User: The target is ribosomal RNA small subunit methyltransferase A: MAALDGLPPLRDVIQRHGLDAKKALGQNFLLDLNITQKVARTAGDLTNATVFEVGPGPGGLTRALLALGAKKVIAIERDSRCLPALAEISDHYPGRLEVIEGDALKTDFEAMAPDGPVKIVANLPYNVGTQLLINWLMPRQWPPFWDSLTLMFQKEVGQRIVAEADDDHYGRLGVLCGWRTEAHMAFDLSPQAFTPPPKVTSTVVHLTPRPAPIPCEIAKLEKLTQAAFGQRRKMLRASLKPLGGEALLNRAEIDPSRRAETLSVEEFCRIANLL

The starting minibinder is: RRRRSDEEDLEEKERLLEEGLRAARRGDPERYSDAMFEVMQLRRESDGDLQDDVEDALNRLENALFAYIRGN

Here is the predicted structure of the unmutated complex.
């Protein structure tokens, strides 16, 4: 581990810079360099890639991305306390790390994306991470500017992202992710991998864009899935009544007595295309 | 196996749902996440009709998150 890149152990960096994790920022730092390397490898071949890293904290994953050959890392960090530690990493990898102090939710990633492969990696609190994921899946133009997402979530959130029809965790997020991406949970992370440890197991989710998702207007799919899952316990004829109900479902050749959780992404798109 | 805890769990689900919906409307990400994770835990600990009710709450919270995102 000391041979990764010759920079100090992350615990020493945290102590030297006074980087206590803040609950108000949802911080759980990933300090084990074996694990940060495994996450970086999950993002795939880095050698020609620009990697956006969201929420680098003290830079454990940042160092792994750079050491494993990322052409450039562009890191967005909200916590200004982390900037000096990240600057030390930047000095060690000249020209290969750019640090932007800011709010990732207000960042125009596409405007900053260079030519060539673009990957996004994040370890963020649930609400921020989920908002970013949804935003990266919802542009009108497809395929998107990014080639892959490698995101850390609580395991149940990962289960909802990768869920398919009839899975226990299948919902609106699973439909959106399944429509535009191929997604899988790559591996689990025990709470002890983080400082402070979260309450539950985390998972690393890897998403790549489908080159040709089923044609569908995103606004229509959103309207449909909001209605369908907003009244999950009802048959679709009832939950979709504001959108045409049984007549709409008959036109789509979908049994009106089915419930939202049984419908595939293709079936949702088929209904949406008739709206 | 005792169904007495189901009634208490349904009351807890309603409380958490109300907290989460309020947090989403106010743009309070920490409280929204806390409520959502507690509902997820309740879902893990439940079965049968209770699990369906708790999953419905998760879906309504998810809709609130999407609405918040679209409003910003």

Where do they meet?

Reply: Binder helix 2 lies against target Y126, N127, E156 and V157. Helix 3 meets a hydrophobic patch (target I134, L173, L176) and several arginines (target R160, R172, R232, R233). All structures and changes in binding here are predicted, not measured.

User: Binder Y32 touches target Y126, M40 touches E156 and V157, and R44 salt-bridges E156. Can Y32H, M40Q and R44Q be regarded as beneficial?

Reply: No, they are predicted to be detrimental. H32 loses Y126, Q40 loses V157, and the salt bridge disappears. Reduced packing and charge pairing probably both matter.

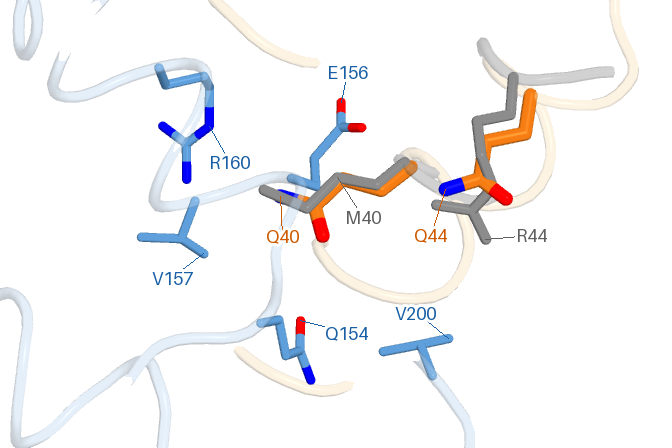
M40Q and R44Q near target E156 and V157, with old side chains gray, new ones orange and target residues blue. The close-ups each come from a single predicted structure, whose polar contacts are dashed; only those that persist from model to model count as bonds in the text.

User: Binder P29 touches N127, and I69 touches Q131 and I134. E62 pairs with target R160 and hydrogen-bonds to the R172 and L173 backbone. Does binding get worse or better with P29A, E62Q and I69M?

Reply: Far worse, the predictions say. No reliable pose emerges, though losing E62's charge is a plausible cause.

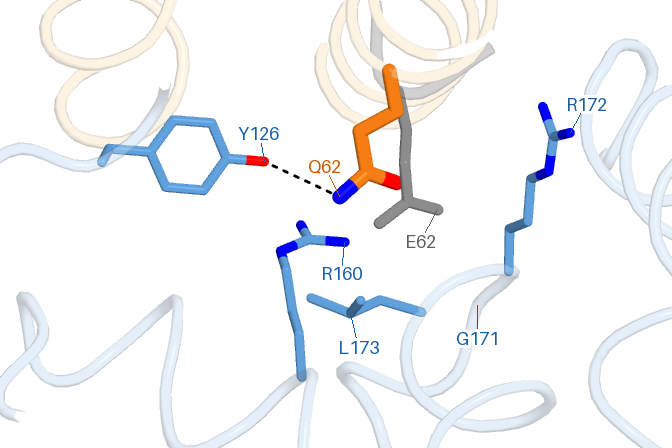
E62Q near target R160, R172 and L173.

User: Y32N, D53M and I69Y replace residues meeting target Y126, R233, and Q131 with I134, respectively. Is this mutant worse than the current lead?

Reply: Yes, far worse in the model. Its placement is uncertain, so contacts cannot explain why.

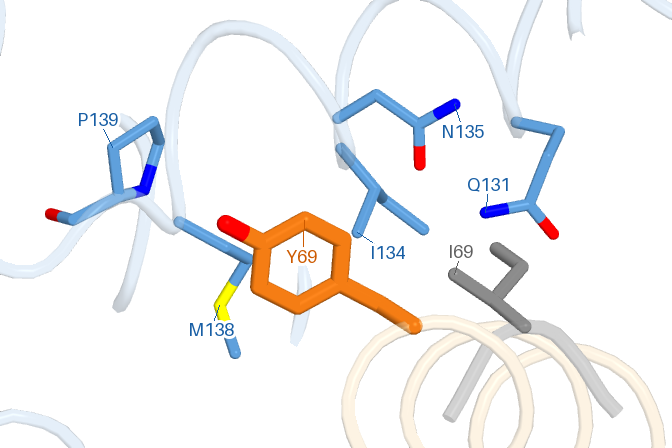
I69Y near target Q131 and I134.

User: Binder E30 grazes K23 and A24, E55 pairs with R160 and touches R232, and I69 rests on Q131 and I134. Would E30A, E55R and I69E make binding worse or better?

Reply: Worse, as modelled. A30 touches K23, but R55 approaches target R259 and E69 has no stable partner. Repulsion and lost hydrophobic contact may be responsible.

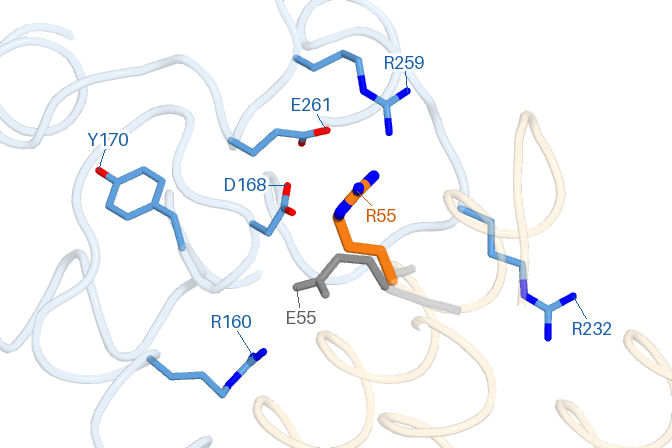
E55R near target R160, R232 and R259.

User: Binder N59 touches F229, R60 grazes G230, and E62 holds R160, R172 and L173. Are N59Y, R60A and E62D beneficial?

Reply: No, they are predicted to be highly detrimental. Y59 adds contact with R232, while A60 has none. D62 keeps the R160 salt bridge but loses both backbone hydrogen bonds, probably because aspartate is one carbon shorter.

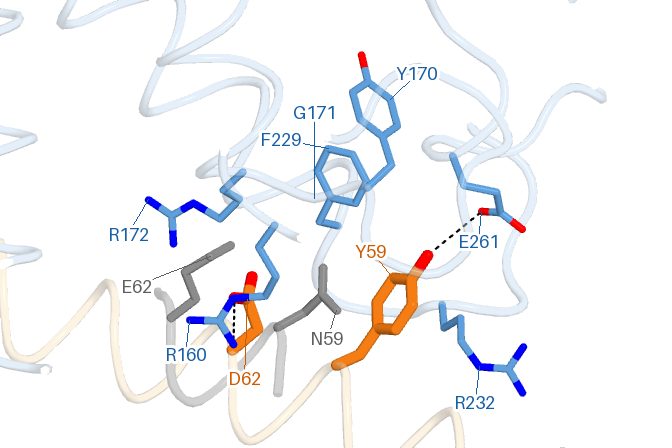
N59Y and E62D near target R160, R172 and F229.

User: Binder D52 skims R233, N59 touches F229, and F66 nestles among I134, R172, L173 and L176. Does binding worsen or improve with D52N, N59V and F66L?

Reply: It is expected to worsen. N52 gains hydrogen bonds to R232 and R233, but V59 hardly reaches F229 and L66 loses L173 and L176. Leucine may be too small for this patch.

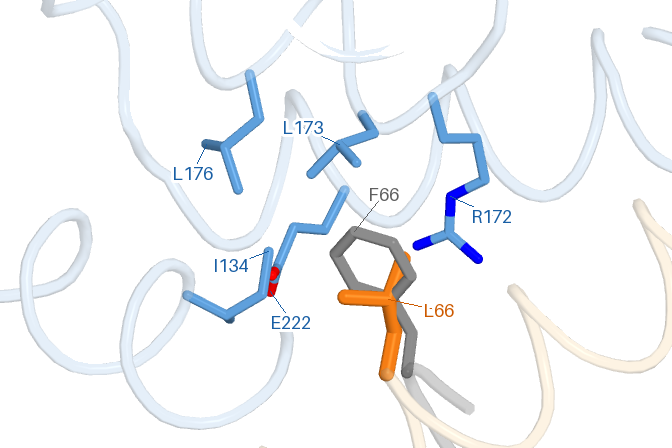
F66L near target I134, L173 and L176.

User: Binder R44 and R70 pair with E156 and E222, while L65 brushes the target around T130. Is the R44S, L65I, R70K mutant worse than the current lead?

Reply: Yes, predicted binding is far worse. With no dependable pose, disrupted salt bridges are only a guess.

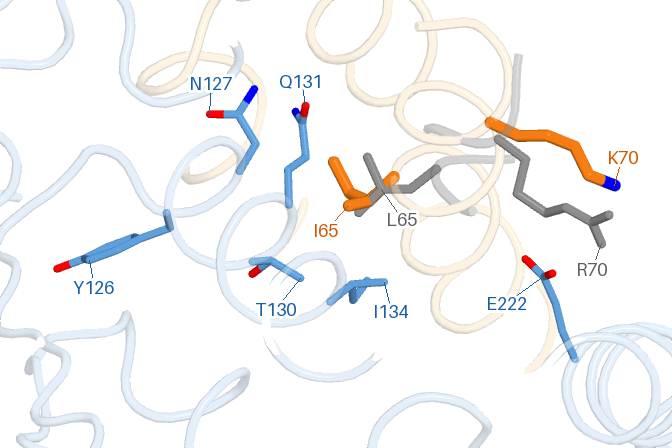
L65I and R70K near target T130 and E222.

User: Binder P29 touches N127, R43 hydrogen-bonds to the D168 backbone, and N59 touches F229. Would P29M, R43F and N59D make binding worse or better?

Reply: Better, by prediction, so this becomes the current lead. M29 keeps N127, F43 rests on H169, and D59 salt-bridges both R160 and R232, while binder E55 gives up R160. An acid between two arginines plausibly helps, though no edit is tested alone.

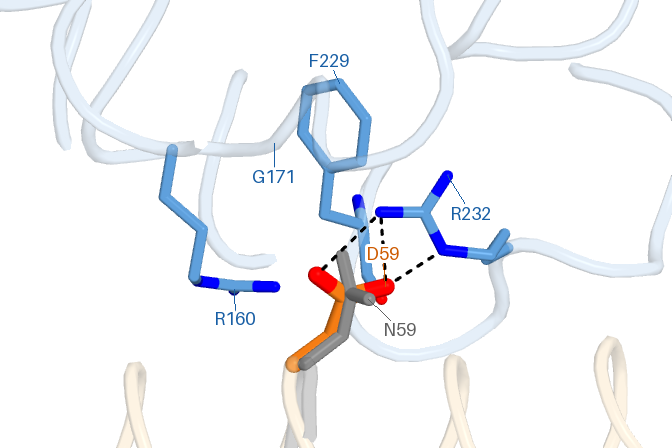
N59D near target R160, F229 and R232.

User: Binder D52 now touches R233, E55 engages R232 and the H169 backbone, and E62 still holds R160, R172 and L173. Can D52M, E55M and E62R be considered beneficial?

Reply: No, the computed effect is strongly detrimental, with no trustworthy pose. Removing three acids and adding an arginine probably suits this positive surface poorly.

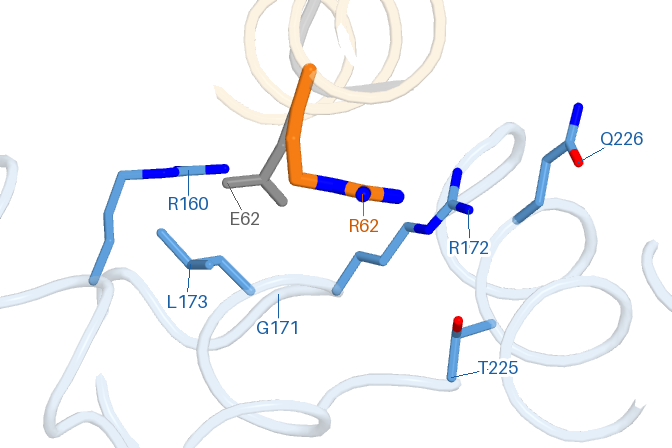
E62R, overlaid on the earlier design's pose, near target R160, R172 and L173.

User: Binder E55 engages R232 and H169, while L58 lies loosely by E156 and R160, and L65 by T130. Does binding get worse or better with E55D, L58M and L65K?

Reply: Much worse, in the model. D55 keeps R232 but loses H169, M58 only grazes R160, and K65 hydrogen-bonds to N127 and T130. Partly burying lysine's charge may cost more than those bonds return.

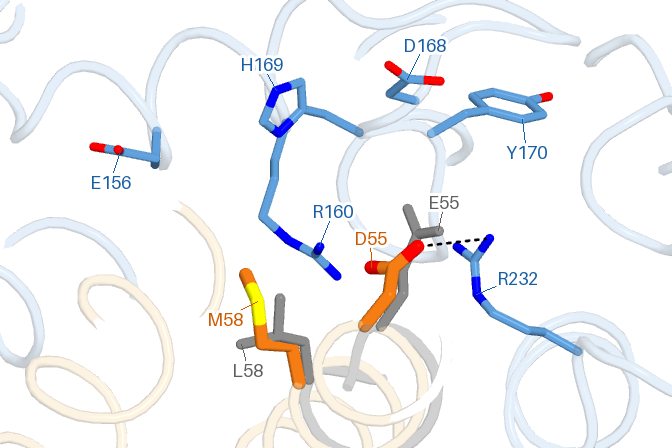
E55D and L58M near target R160, H169 and R232.

User: Binder D53 pairs with R233, D56 skims G230 through R232, and I69 touches Q131 and I134. Is the D53W, D56N, I69Y mutant worse than the current lead?

Reply: Yes, far worse as predicted. W53 loses the salt bridge, N56 grazes G230, and Y69 trades I134 for L105 and N127. Binder E62 and N63 each lose a hydrogen bond to the target backbone, suggesting that the added bulk shifts helix 3.

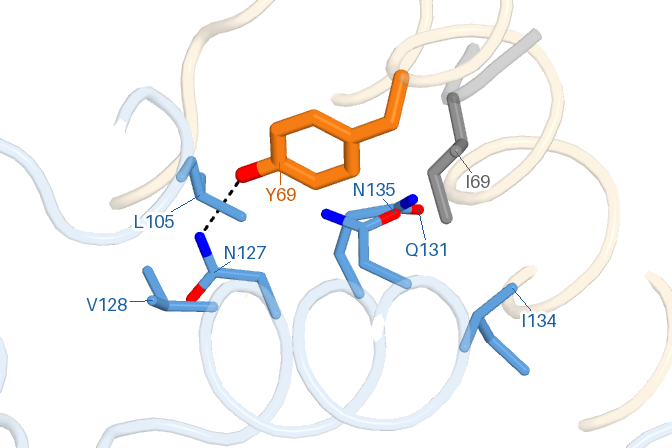
I69Y near target L105, N127 and Q131.

User: Binder M29 touches N127, M40 touches Y126, E156 and V157, and R70 pairs with E222. Would M29Q, M40Y and R70S make binding worse or better?

Reply: Worse, as computed. Q29 merely brushes V128, Y40 keeps only E156, and S70 loses E222. Thinner contact along both helices is the likely reason.

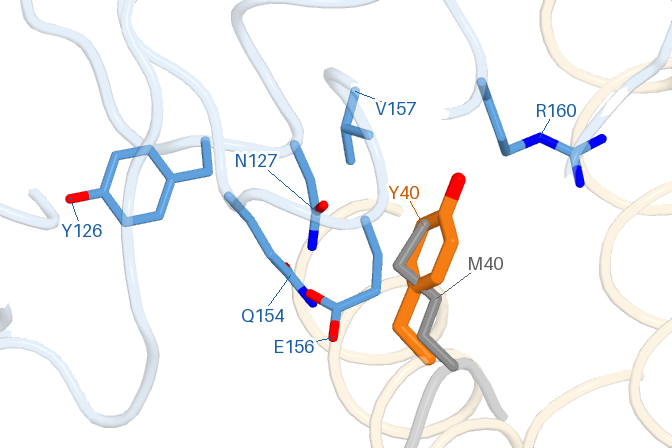
M40Y near target Y126, E156 and V157.

User: Binder M40 has those same partners, F43 touches H169, and F66 touches I134, R172 and L176. Are M40N, F43H and F66W beneficial?

Reply: No, they are expected to be detrimental. H43 adds D168, and W66 adds L173 and a hydrogen bond to E222. However, N40 loses Y126 and V157, and binder D59 loses its R160 salt bridge, which may outweigh those gains.

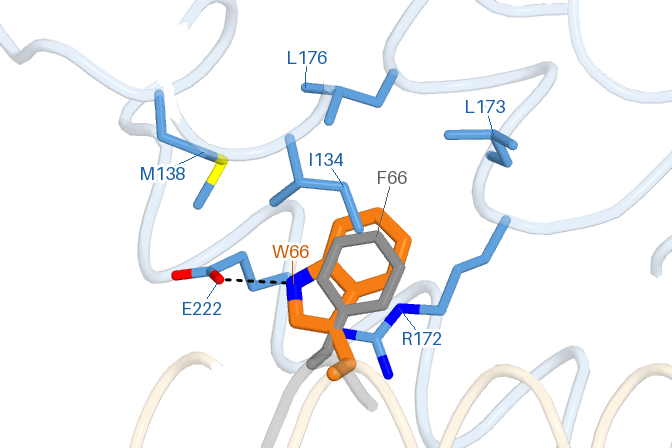
F66W near target I134, L173 and E222.

User: Binder Y32 now grazes Y126, D53 pairs with R233, and D59 with R160 and R232. Does binding worsen or improve with Y32L, D53W and D59W?

Reply: It is predicted to worsen greatly. No clear pose emerges, but tryptophans cannot replace the acids' salt bridges, which may explain it.

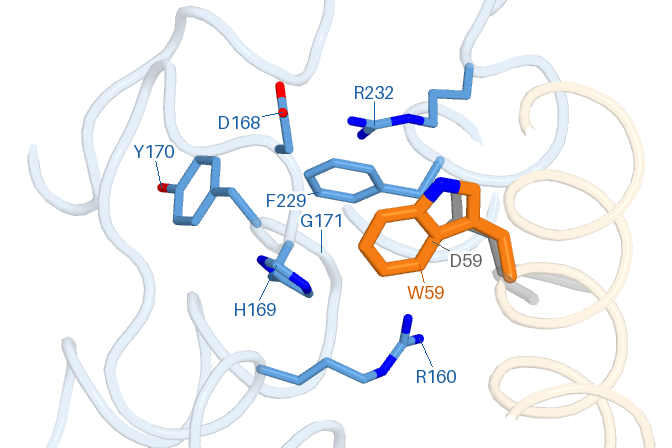
D59W near target R160, F229 and R232.

User: Binder D59 bridges those arginines, F66 sits on the hydrophobic patch, and Y68 touches Q131. Is the D59L, F66V, Y68R mutant worse than the current lead?

Reply: Yes, modelled binding is far worse. The binder cannot be placed reliably, perhaps because it gives up charge pairing and aromatic packing together.

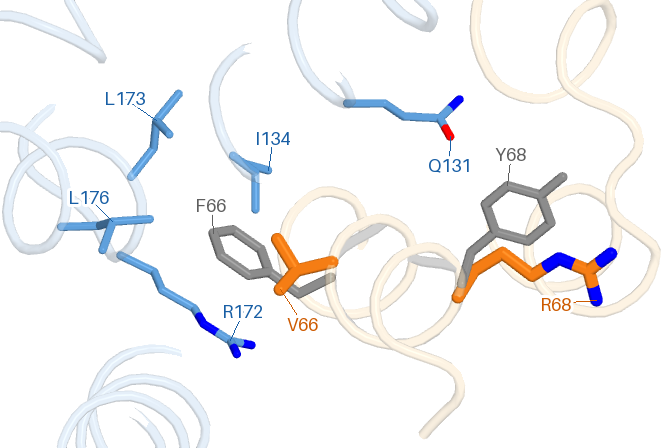
F66V and Y68R, overlaid on the earlier design's pose, near target Q131, I134 and L176.

User: Binder M40 touches Y126, E156 and V157, and L58 grazes E156 and R160. E55 engages H169 and R232 but lies near target E261. Would M40F, E55K and L58I make binding worse or better?

Reply: Better, by prediction, making this the current lead. F40 covers E156, V157 and R160, and I58 also meets R160. K55 salt-bridges D168, although it sits near the like-charged R232. Closer packing around R160 and relief from E261 repulsion may both contribute.

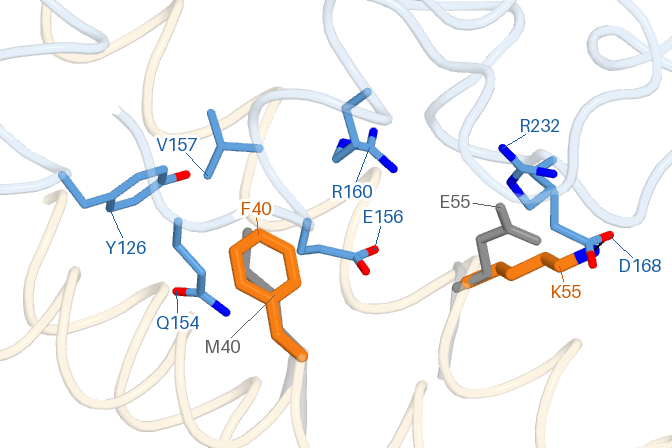
M40F and E55K near target V157, R160, D168 and R232.

User: Which design is best overall?

Reply: The one carrying P29M, M40F, R43F, E55K, L58I and N59D, predicted to bind far better than the start, with a confidently modelled interface: RRRRSDEEDLEEKERLLEEGLRAARRGDMERYSDAMFEVFQLFRESDGDLQDDVKDAIDRLENALFAYIRGN

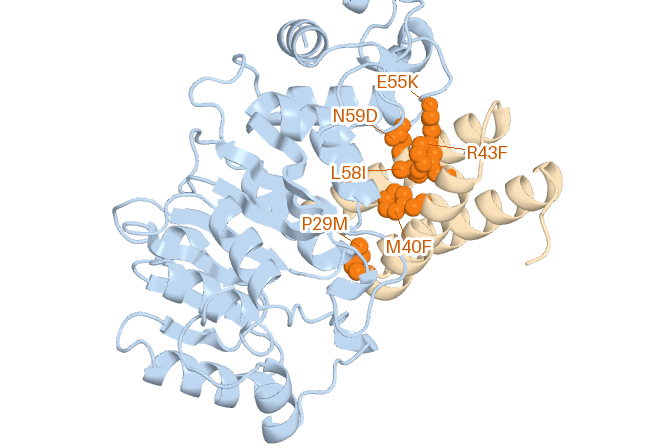
The final complex, with the target pale blue, the binder pale orange and changed side chains as orange spheres.

User: What does this target want from a binder?

Reply: The predictions favor acids facing its arginines: binder D53 against R233, D59 between R160 and R232, and E62, long enough to reach both R160 and the R172 and L173 backbone. Binder K55 and R70 complement target D168 and E222, while N63 hydrogen-bonds to R172 and Q226.

They also favor hydrophobic packing: binder M36 and F37 on Y126, F40 and I58 around R160, F43 on H169, and F66 and I69 on I134.

They disfavor shortening, neutralizing or reversing E62, removing the acids at 53 or 59, placing polar groups at 40, adding charge at 65, and replacing F66 or I69. Extra hydrogen bonds do not ensure improvement. Because every mutant combines edits, each of these preferences remains an inference.